Designing an antibody Fv against a bacterial UPF0033 domain-containing protein

The surface covered by this antibody Fv, on a bacterial UPF0033 domain-containing protein, consisted of a loop, two helical stretches and part of a neighboring strand. It mixed nonpolar side chains with polar and charged ones.

Target sequence: MSEFNQELDATGLNCPLPILRCKKAMNGMEVGEVIKVIATDPGAVKDFEAYCNQTGHELLSSGEEDGKFAFLIKKN

Starting Fv: VH: QVQLKESGPGLVAPSQSLSITCTVSGFDLTERAVNWVRQPPEKGLEWLGMIYSEDDTEYNSALKSRLSITKDNSKSQVFLKMNSLQTDDTARYYCAMGNSNGTLGYWGQGTLVTVSA VL: NIMMTQSPSSLAVSAGEKVTMSCKSSQSLDFGGFPRRFLAWYQQKPGQSPKLLIYWASKRDSGVPDRFTGSGSGTDFTLTINSVQTEDLAVYYCHQIMESSTFGGGTKLEIK

The two are predicted to dock like this:
């Protein structure tokens, strides 16, 4: 089980909503905290890679979980 | 078929509060967000705010202190409350369904609210 | 706050003519390297509610005629109607969702 401080359910949403919801949630987080994002849009994989690259947040993991996409992102 | 319909007071005195109900059908409020947009007569569209499927809200920062958006999922109703109305709050008030990508794909017909002494 | 500025505020053309209208944001709508994902266009005909026309700056919504094309990225976006029809009489609004939500002031299209 990966540890995280916050979780975001972005299932049923499509680009660009998952990354916008994640950005909003992370604004309320402390540096070093981790958010888990669950999404169903296959485009979210590339979107969260790009988001982390642009923002400098760390993409700790990106994979599939129970038929959905799961991301762990550490706020830097 | 997705439909939204706004129901409001029509005429409101200055300094009073506005309450508008958006009744929806053809989609579940637990699955889609609802947005509020107003349009003063002969002017453009102004986004007021939204309520997400999981009840979180977001507001136009210029109006946030006067706005409250709530909903009742079981009644398929979304509620807009705006305090301290002034004459420049006169507008047609729309509710609109947020598509999964954040665009506003379905709109109600809007309800006219006139703020006049 | 992202301001959206549309120009011109109004124009009138003859049916069959090409129309181009501009939407400019006060800051780049490029997030995550995606410069077009946060911009949409809406059409509002007289007496009607707005209707989604274009999303992701350039993708037509279902049922929208292909005479409508959207283009641009970053801060500068354009809606073009290649051969205006009389039923295109409307006000056109751009809309950003990158930071909250903001509509442009609108461009009113009239047919001579």

All structures and effects described here came from a prediction model rather than measurement, and real binding may differ. HC and LC mark residues of the antibody's heavy and light chains, and residues without either label belong to the target. Numbering is sequential along each chain. Each round was compared with the parent sequence, the best design up to that point, and its mutations were carried forward only where stated.

Round 1 combined HC Glu54Leu and LC Ile97Asp. The glutamate had formed a salt bridge with target Arg21, and the isoleucine had rested against Pro16 and Leu20. The variant was expected to be a much weaker binder. It could not be placed reliably on the target. Removing a charge pair and putting a carboxylate beside nonpolar residues could both have been costly.

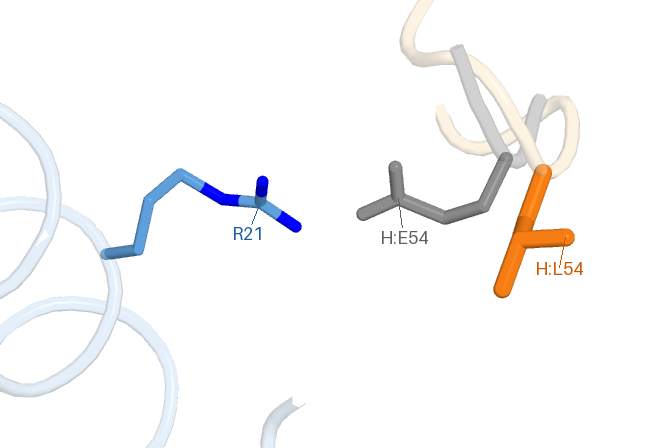
HC Glu54Leu is overlaid on the parent pose near target Arg21, with the old side chain gray, the new one orange and target residues blue. Here and below, any dashes link polar atoms that lie close in one sampled model; the discussion ignores those that don't recur across predictions.

In round 2, LC Arg37Ser replaced a residue that touched Cys15 and paired with Asp47, while LC Phe38Leu replaced a ring lying on Pro16 and Leu20. Together they were predicted to be deleterious. Serine made no stable contact, leucine kept the ring's partners, and LC Trp56 lost its hydrogen bond to the Cys15 backbone. The smaller side chains probably supported the target loop less well.

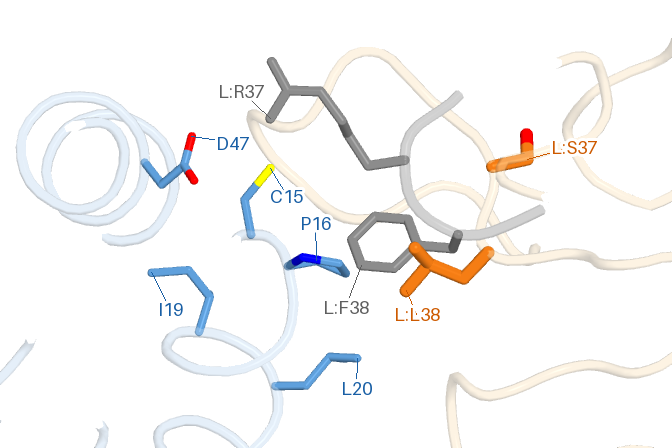
LC Phe38Leu and LC Arg37Ser are shown with target Cys15, Pro16, Leu20 and Asp47.

Round 3 shortened the partner of Arg21 through HC Glu54Asp and added HC Asn101Ser at a position that grazed Asn14 through Leu17. The pair was predicted to be neutral. Aspartate kept the salt bridge and serine the same light contacts, as might be expected of conservative substitutions. HC Asp56 also reached Arg21, while LC Ile97 eased away from Leu20.

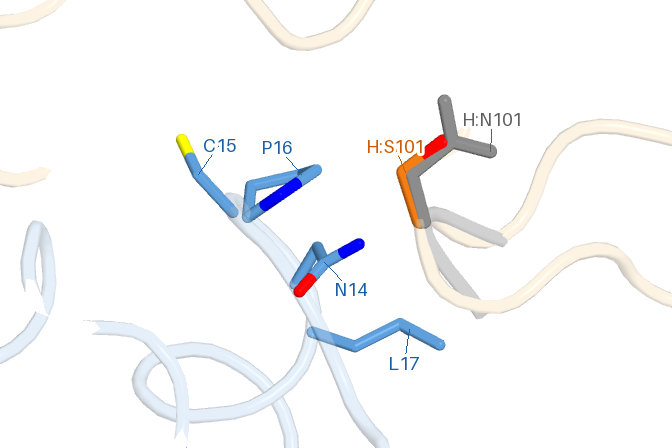
HC Asn101Ser is shown beside target Asn14, Cys15, Pro16 and Leu17.

Round 4 placed HC Asn101Phe at that same lightly touching position and added LC Phe34Tyr, where the ring had met Asp47 and Ala50. These mutations were expected to reduce affinity. The new phenylalanine lay against Asn14 and the tyrosine hydrogen-bonded to Asp47, but HC Ser100 lost Leu13 and LC Arg37 lost its salt bridge. The added bulk may have disturbed neighboring residues.

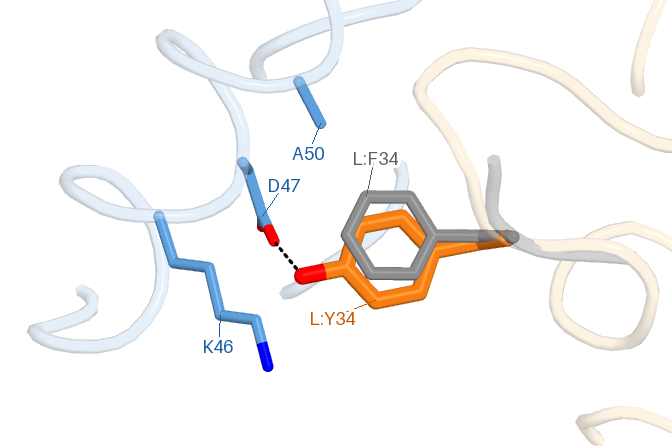
LC Phe34Tyr is shown with target Lys46, Asp47 and Ala50.

HC Tyr52Met and LC Asp30Gly followed in round 5. The tyrosine had leaned on Arg21, and the aspartate had only brushed Gln54. Predicted affinity was essentially unchanged. Both replacements kept those contacts, suggesting that a flexible nonpolar chain could stand in for the ring alongside arginine.

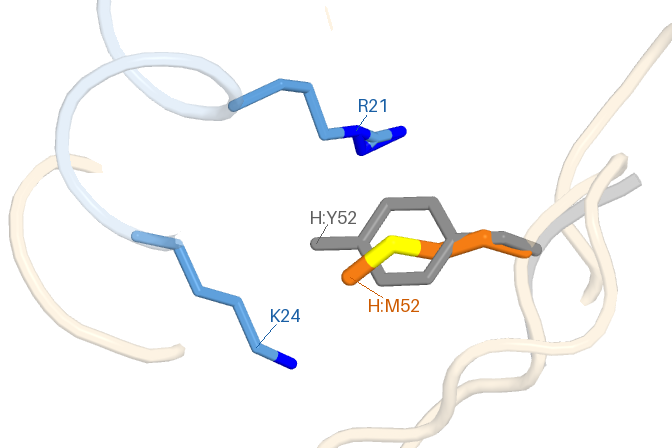
HC Tyr52Met is shown near target Arg21 and Lys24.

Round 6 brought together LC Phe34Tyr and LC Phe38Leu, changing one ring on Asp47 and Ala50 and another on Pro16 and Leu20. The combination was predicted to be strongly deleterious. The Fv shifted on the target. Tyrosine again hydrogen-bonded to Asp47, but leucine held only Pro16, LC Phe31 lost Tyr51, and HC Glu54 came close to Asp9. Poorer packing and repulsion between those two acids were plausible causes.

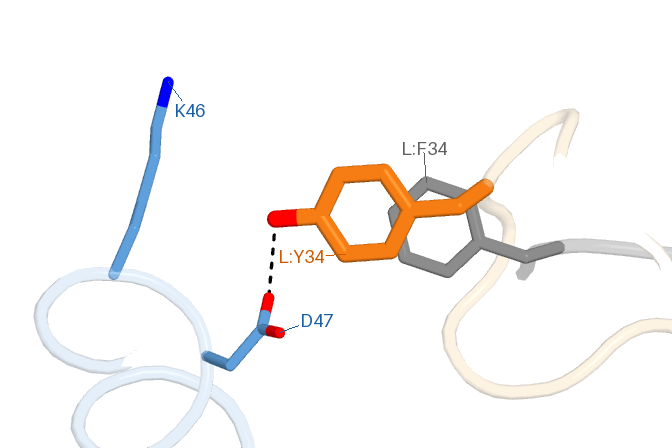
LC Phe34Tyr is shown near target Lys46 and Asp47, with the parent overlaid on the variant's pose.

Round 7 introduced HC Tyr52Trp, at the ring beside Arg21, and LC Phe34Gln, at the ring beside Asp47 and Ala50. This design was expected to be a stronger binder and became the parent sequence. Tryptophan reached Leu17 as well as Arg21, and glutamine hydrogen-bonded to Asp47. HC Asp56 gained a salt bridge to Arg21, while LC Arg37 traded its bridge to Asp47 for contact with Pro16. The larger indole ring may have helped by burying more nonpolar surface, although neither mutation was tested alone.

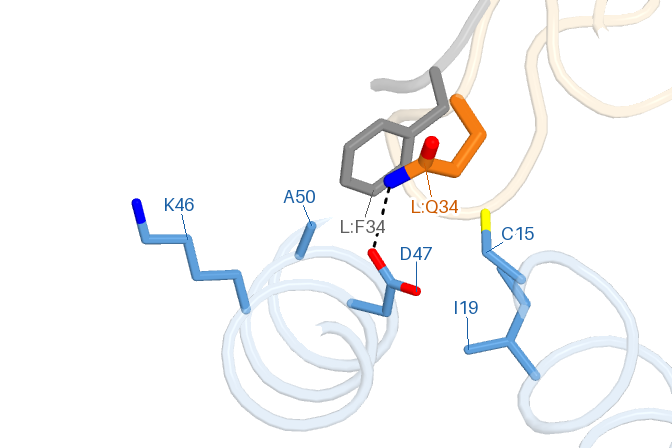
LC Phe34Gln is shown with target Cys15, Ile19, Lys46, Asp47 and Ala50.

In round 8, HC Glu54Asp altered a salt-bridge partner of Arg21, and HC Leu104Pro altered a residue with no stable target contact. A large drop in affinity was predicted. The bridge survived and proline stayed off the target, so the contacts did not explain the result. Proline restricts the backbone and may have distorted the third HC binding loop.

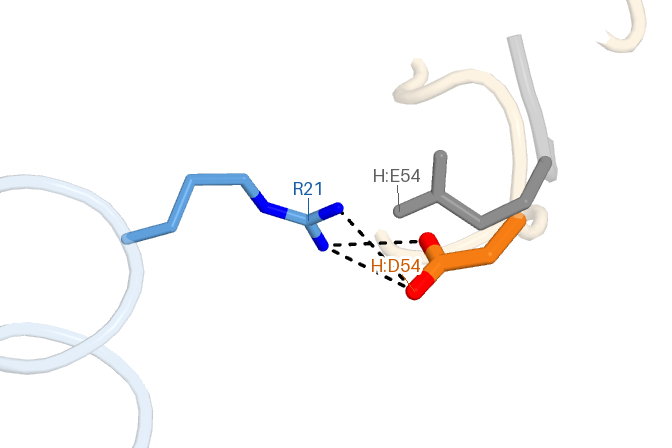
HC Glu54Asp is shown with target Arg21.

Round 9 paired HC Ser53Ile, at a position without a lasting contact, with LC Met98Leu, at one that skimmed Leu20. The effect was predicted to be neutral. Isoleucine found no partner and leucine only grazed Leu20 and Lys23, so both probably buried too little surface to matter.

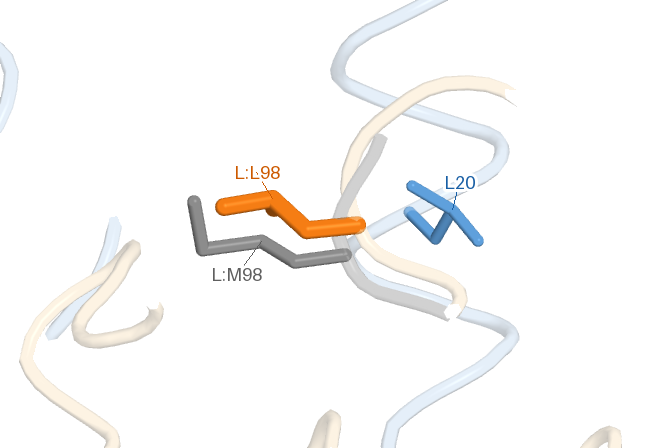
LC Met98Leu is shown beside target Leu20.

Round 10 tested HC Glu58Ile and HC Asn101Met. The glutamate had lain against Lys24 in a salt bridge, and the asparagine had lightly touched Asn14 through Leu17. The mutations were expected to reduce affinity sharply. No dependable binding position emerged. Leaving Lys24 without its acidic partner was a likely cost, though methionine may have contributed.

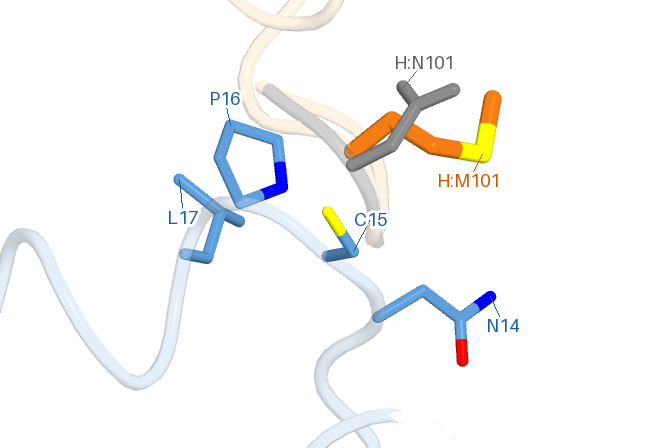
HC Asn101Met is shown with target Asn14, Cys15, Pro16 and Leu17.

LC Phe38Ile and LC Ile97Lys made up round 11. The ring had covered Pro16 and Leu20, while the original isoleucine now only brushed these and Leu17. The result was expected to be a weaker binder. LC Ile38 met Pro16 and Leu17, lysine made only glancing contact, and LC Phe31 lost Lys23 and Tyr51. This nonpolar patch probably suited a broad ring better than a branched chain with a charge nearby.

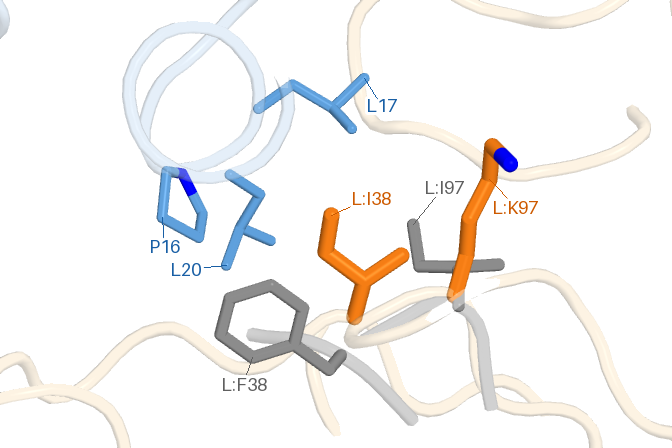
LC Phe38Ile and LC Ile97Lys are shown with target Pro16, Leu17 and Leu20, with the parent overlaid on the variant's pose.

Round 12 combined HC Arg32Gln, where arginine had grazed Gly12, with LC Gly33Gln, where glycine had grazed Ala50 and Gln54. The pair was predicted to be deleterious. HC Gln32 had no stable contact and LC Gln33 only brushed Lys46 and Ala50, although LC Glu99 gained a salt bridge to Lys23. These contacts gave no clear explanation, but the loop may have needed glycine's flexibility.

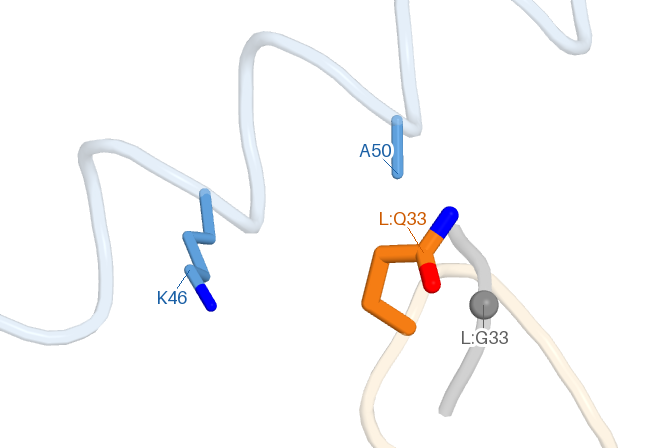
LC Gly33Gln is shown near target Lys46 and Ala50, with the parent overlaid on the variant's pose.

In round 13, LC Arg37Tyr replaced a side chain resting on Cys15 and Pro16, and LC Met98Tyr replaced one just touching Leu20. Lower affinity was expected. LC Tyr37 kept both partners and LC Tyr98 skimmed Leu20 and Lys23, leaving the cause unclear.

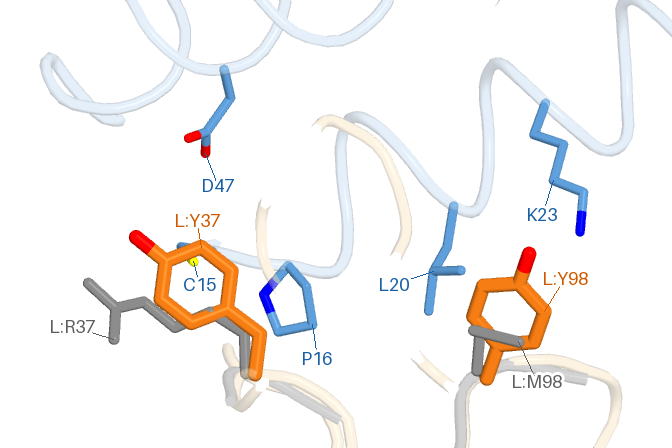
LC Arg37Tyr and LC Met98Tyr are shown with target Cys15, Pro16, Leu20, Lys23 and Asp47.

Round 14 introduced LC Asp30Ser and LC Gly32Lys. The aspartate had brushed Gln54, to which the glycine backbone had hydrogen-bonded. This variant was expected to be a far weaker binder. The backbone bond persisted, but serine made no stable contact, LC Phe31 lost Lys23 and Tyr51, and contacts around Cys15 were rearranged. Removing a negative charge and adding a positive one may have unsettled the loop's packing.

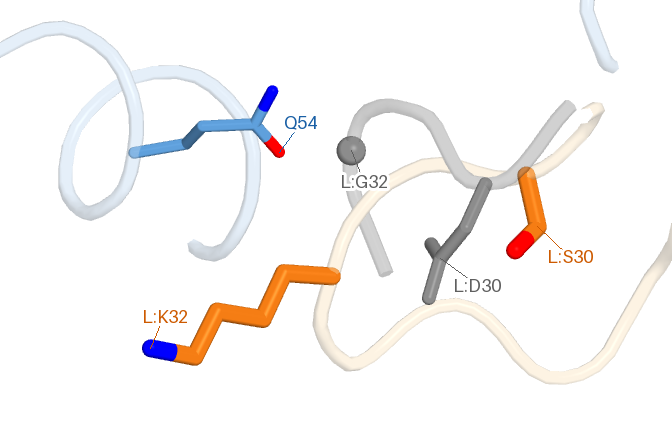
LC Gly32Lys and LC Asp30Ser are shown near target Gln54, with the parent overlaid on the variant's pose.

Round 15 joined HC Asn101Met, at the light contact with Asn14 through Leu17, to LC Gly33His, at the light contact with Ala50 and Gln54. These mutations were predicted to be deleterious. Methionine added no contacts, whereas histidine lay against Lys46 and Asp47 and made a backbone hydrogen bond to Asp47. As in round 12, losing glycine may have cost more than the new contacts returned.

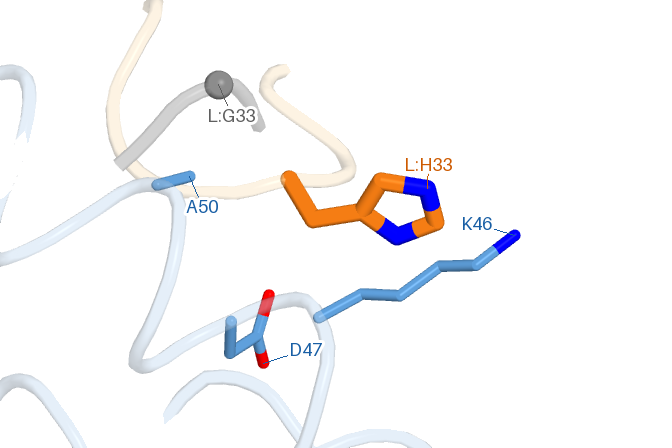
LC Gly33His is shown with target Lys46, Asp47 and Ala50, with the parent overlaid on the variant's pose.

In round 16, HC Glu54Asp changed the residue paired with Arg21, and LC Gly32Met changed the one whose backbone bonded to Gln54. The pair was expected to enhance affinity and entered the parent sequence. Methionine settled against Ile19, Ala50 and Tyr51. Aspartate kept its bridge, touched Asp9 and hydrogen-bonded to that residue's backbone, while HC Arg32 bonded to the Gly12 backbone. HC Glu54Asp had brought no gain in two earlier pairings, so the new nonpolar packing was the likelier cause, though both could have contributed.

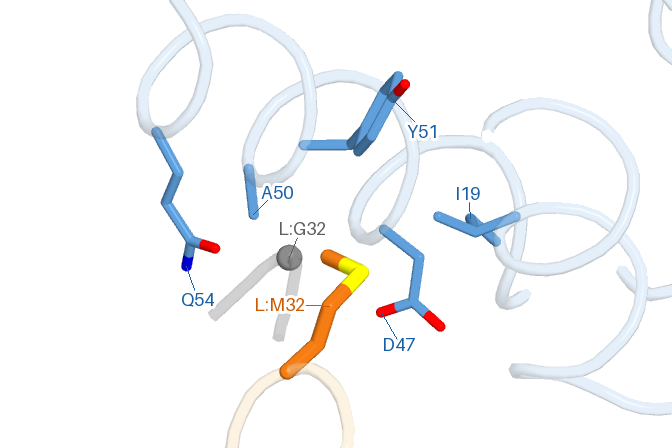
LC Gly32Met is shown with target Ile19, Asp47, Ala50, Tyr51 and Gln54.

Round 17 tested HC Ser53Val and LC Gln34Phe. In the parent sequence, the serine now grazed Asp9 and the glutamine rested on Pro16. The mutations were predicted to be beneficial, and both were kept. Valine packed against Asp9, and the restored phenylalanine spanned Pro16, Ile19 and Asp47. The ring had different partners than at the start, suggesting that its value depended on the surrounding loop.

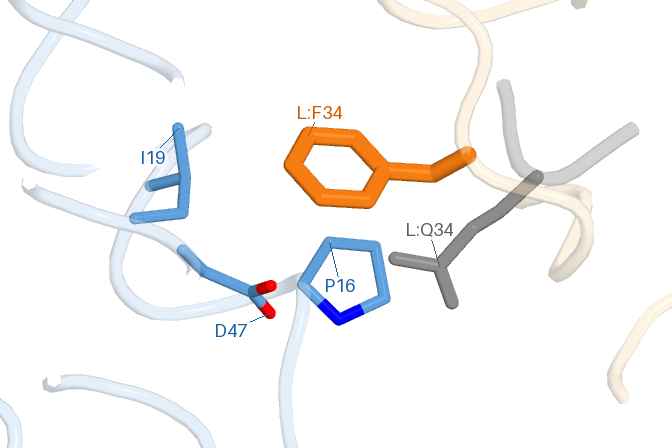
LC Gln34Phe is shown with target Pro16, Ile19 and Asp47.

The design from round 17 was the best overall. Its interface was modelled with confidence, and it was expected to be a much stronger binder than the starting Fv. It carried HC Tyr52Trp, HC Ser53Val, HC Glu54Asp and LC Gly32Met, with LC position 34 back at phenylalanine.

Final Fv: VH: QVQLKESGPGLVAPSQSLSITCTVSGFDLTERAVNWVRQPPEKGLEWLGMIWVDDDTEYNSALKSRLSITKDNSKSQVFLKMNSLQTDDTARYYCAMGNSNGTLGYWGQGTLVTVSA VL: NIMMTQSPSSLAVSAGEKVTMSCKSSQSLDFMGFPRRFLAWYQQKPGQSPKLLIYWASKRDSGVPDRFTGSGSGTDFTLTINSVQTEDLAVYYCHQIMESSTFGGGTKLEIK

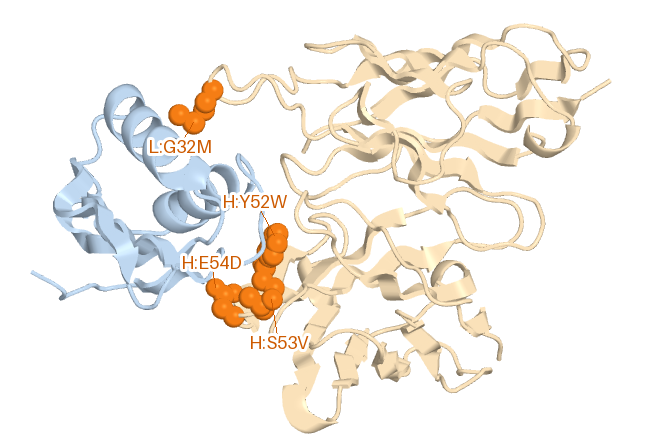
The whole final complex is shown with the target pale blue, the binder pale orange and side chains that differ from the start as orange spheres.

Overall, the predictions favored broad nonpolar coverage of target Pro16, Leu17, Ile19 and Leu20 by LC Phe31, LC Phe34 and LC Phe38, extended to Tyr51 by LC Met32. They favored a large aromatic residue at HC position 52, across Leu13, Leu17 and Arg21, with HC Val53 beside Asp9. Acids suited the basic residues, with HC Asp54 and HC Asp56 facing Arg21 and HC Glu58 facing Lys24. The target loop's backbone was held by hydrogen bonds from HC Arg32 to Gly12, HC Ser100 to Asn14 and LC Arg36 to Cys15.

Because mutations came in pairs, the cautions for individual positions remain inferences. The predictions favored avoiding nonpolar replacements for the acids at HC positions 54 and 58, bulky residues at HC position 101 and proline at HC position 104. On the LC, they favored keeping Gly33 and Arg37, and avoiding lysine at position 32, tyrosine at 34, smaller aliphatic side chains at 38 and a charge of either sign at 97.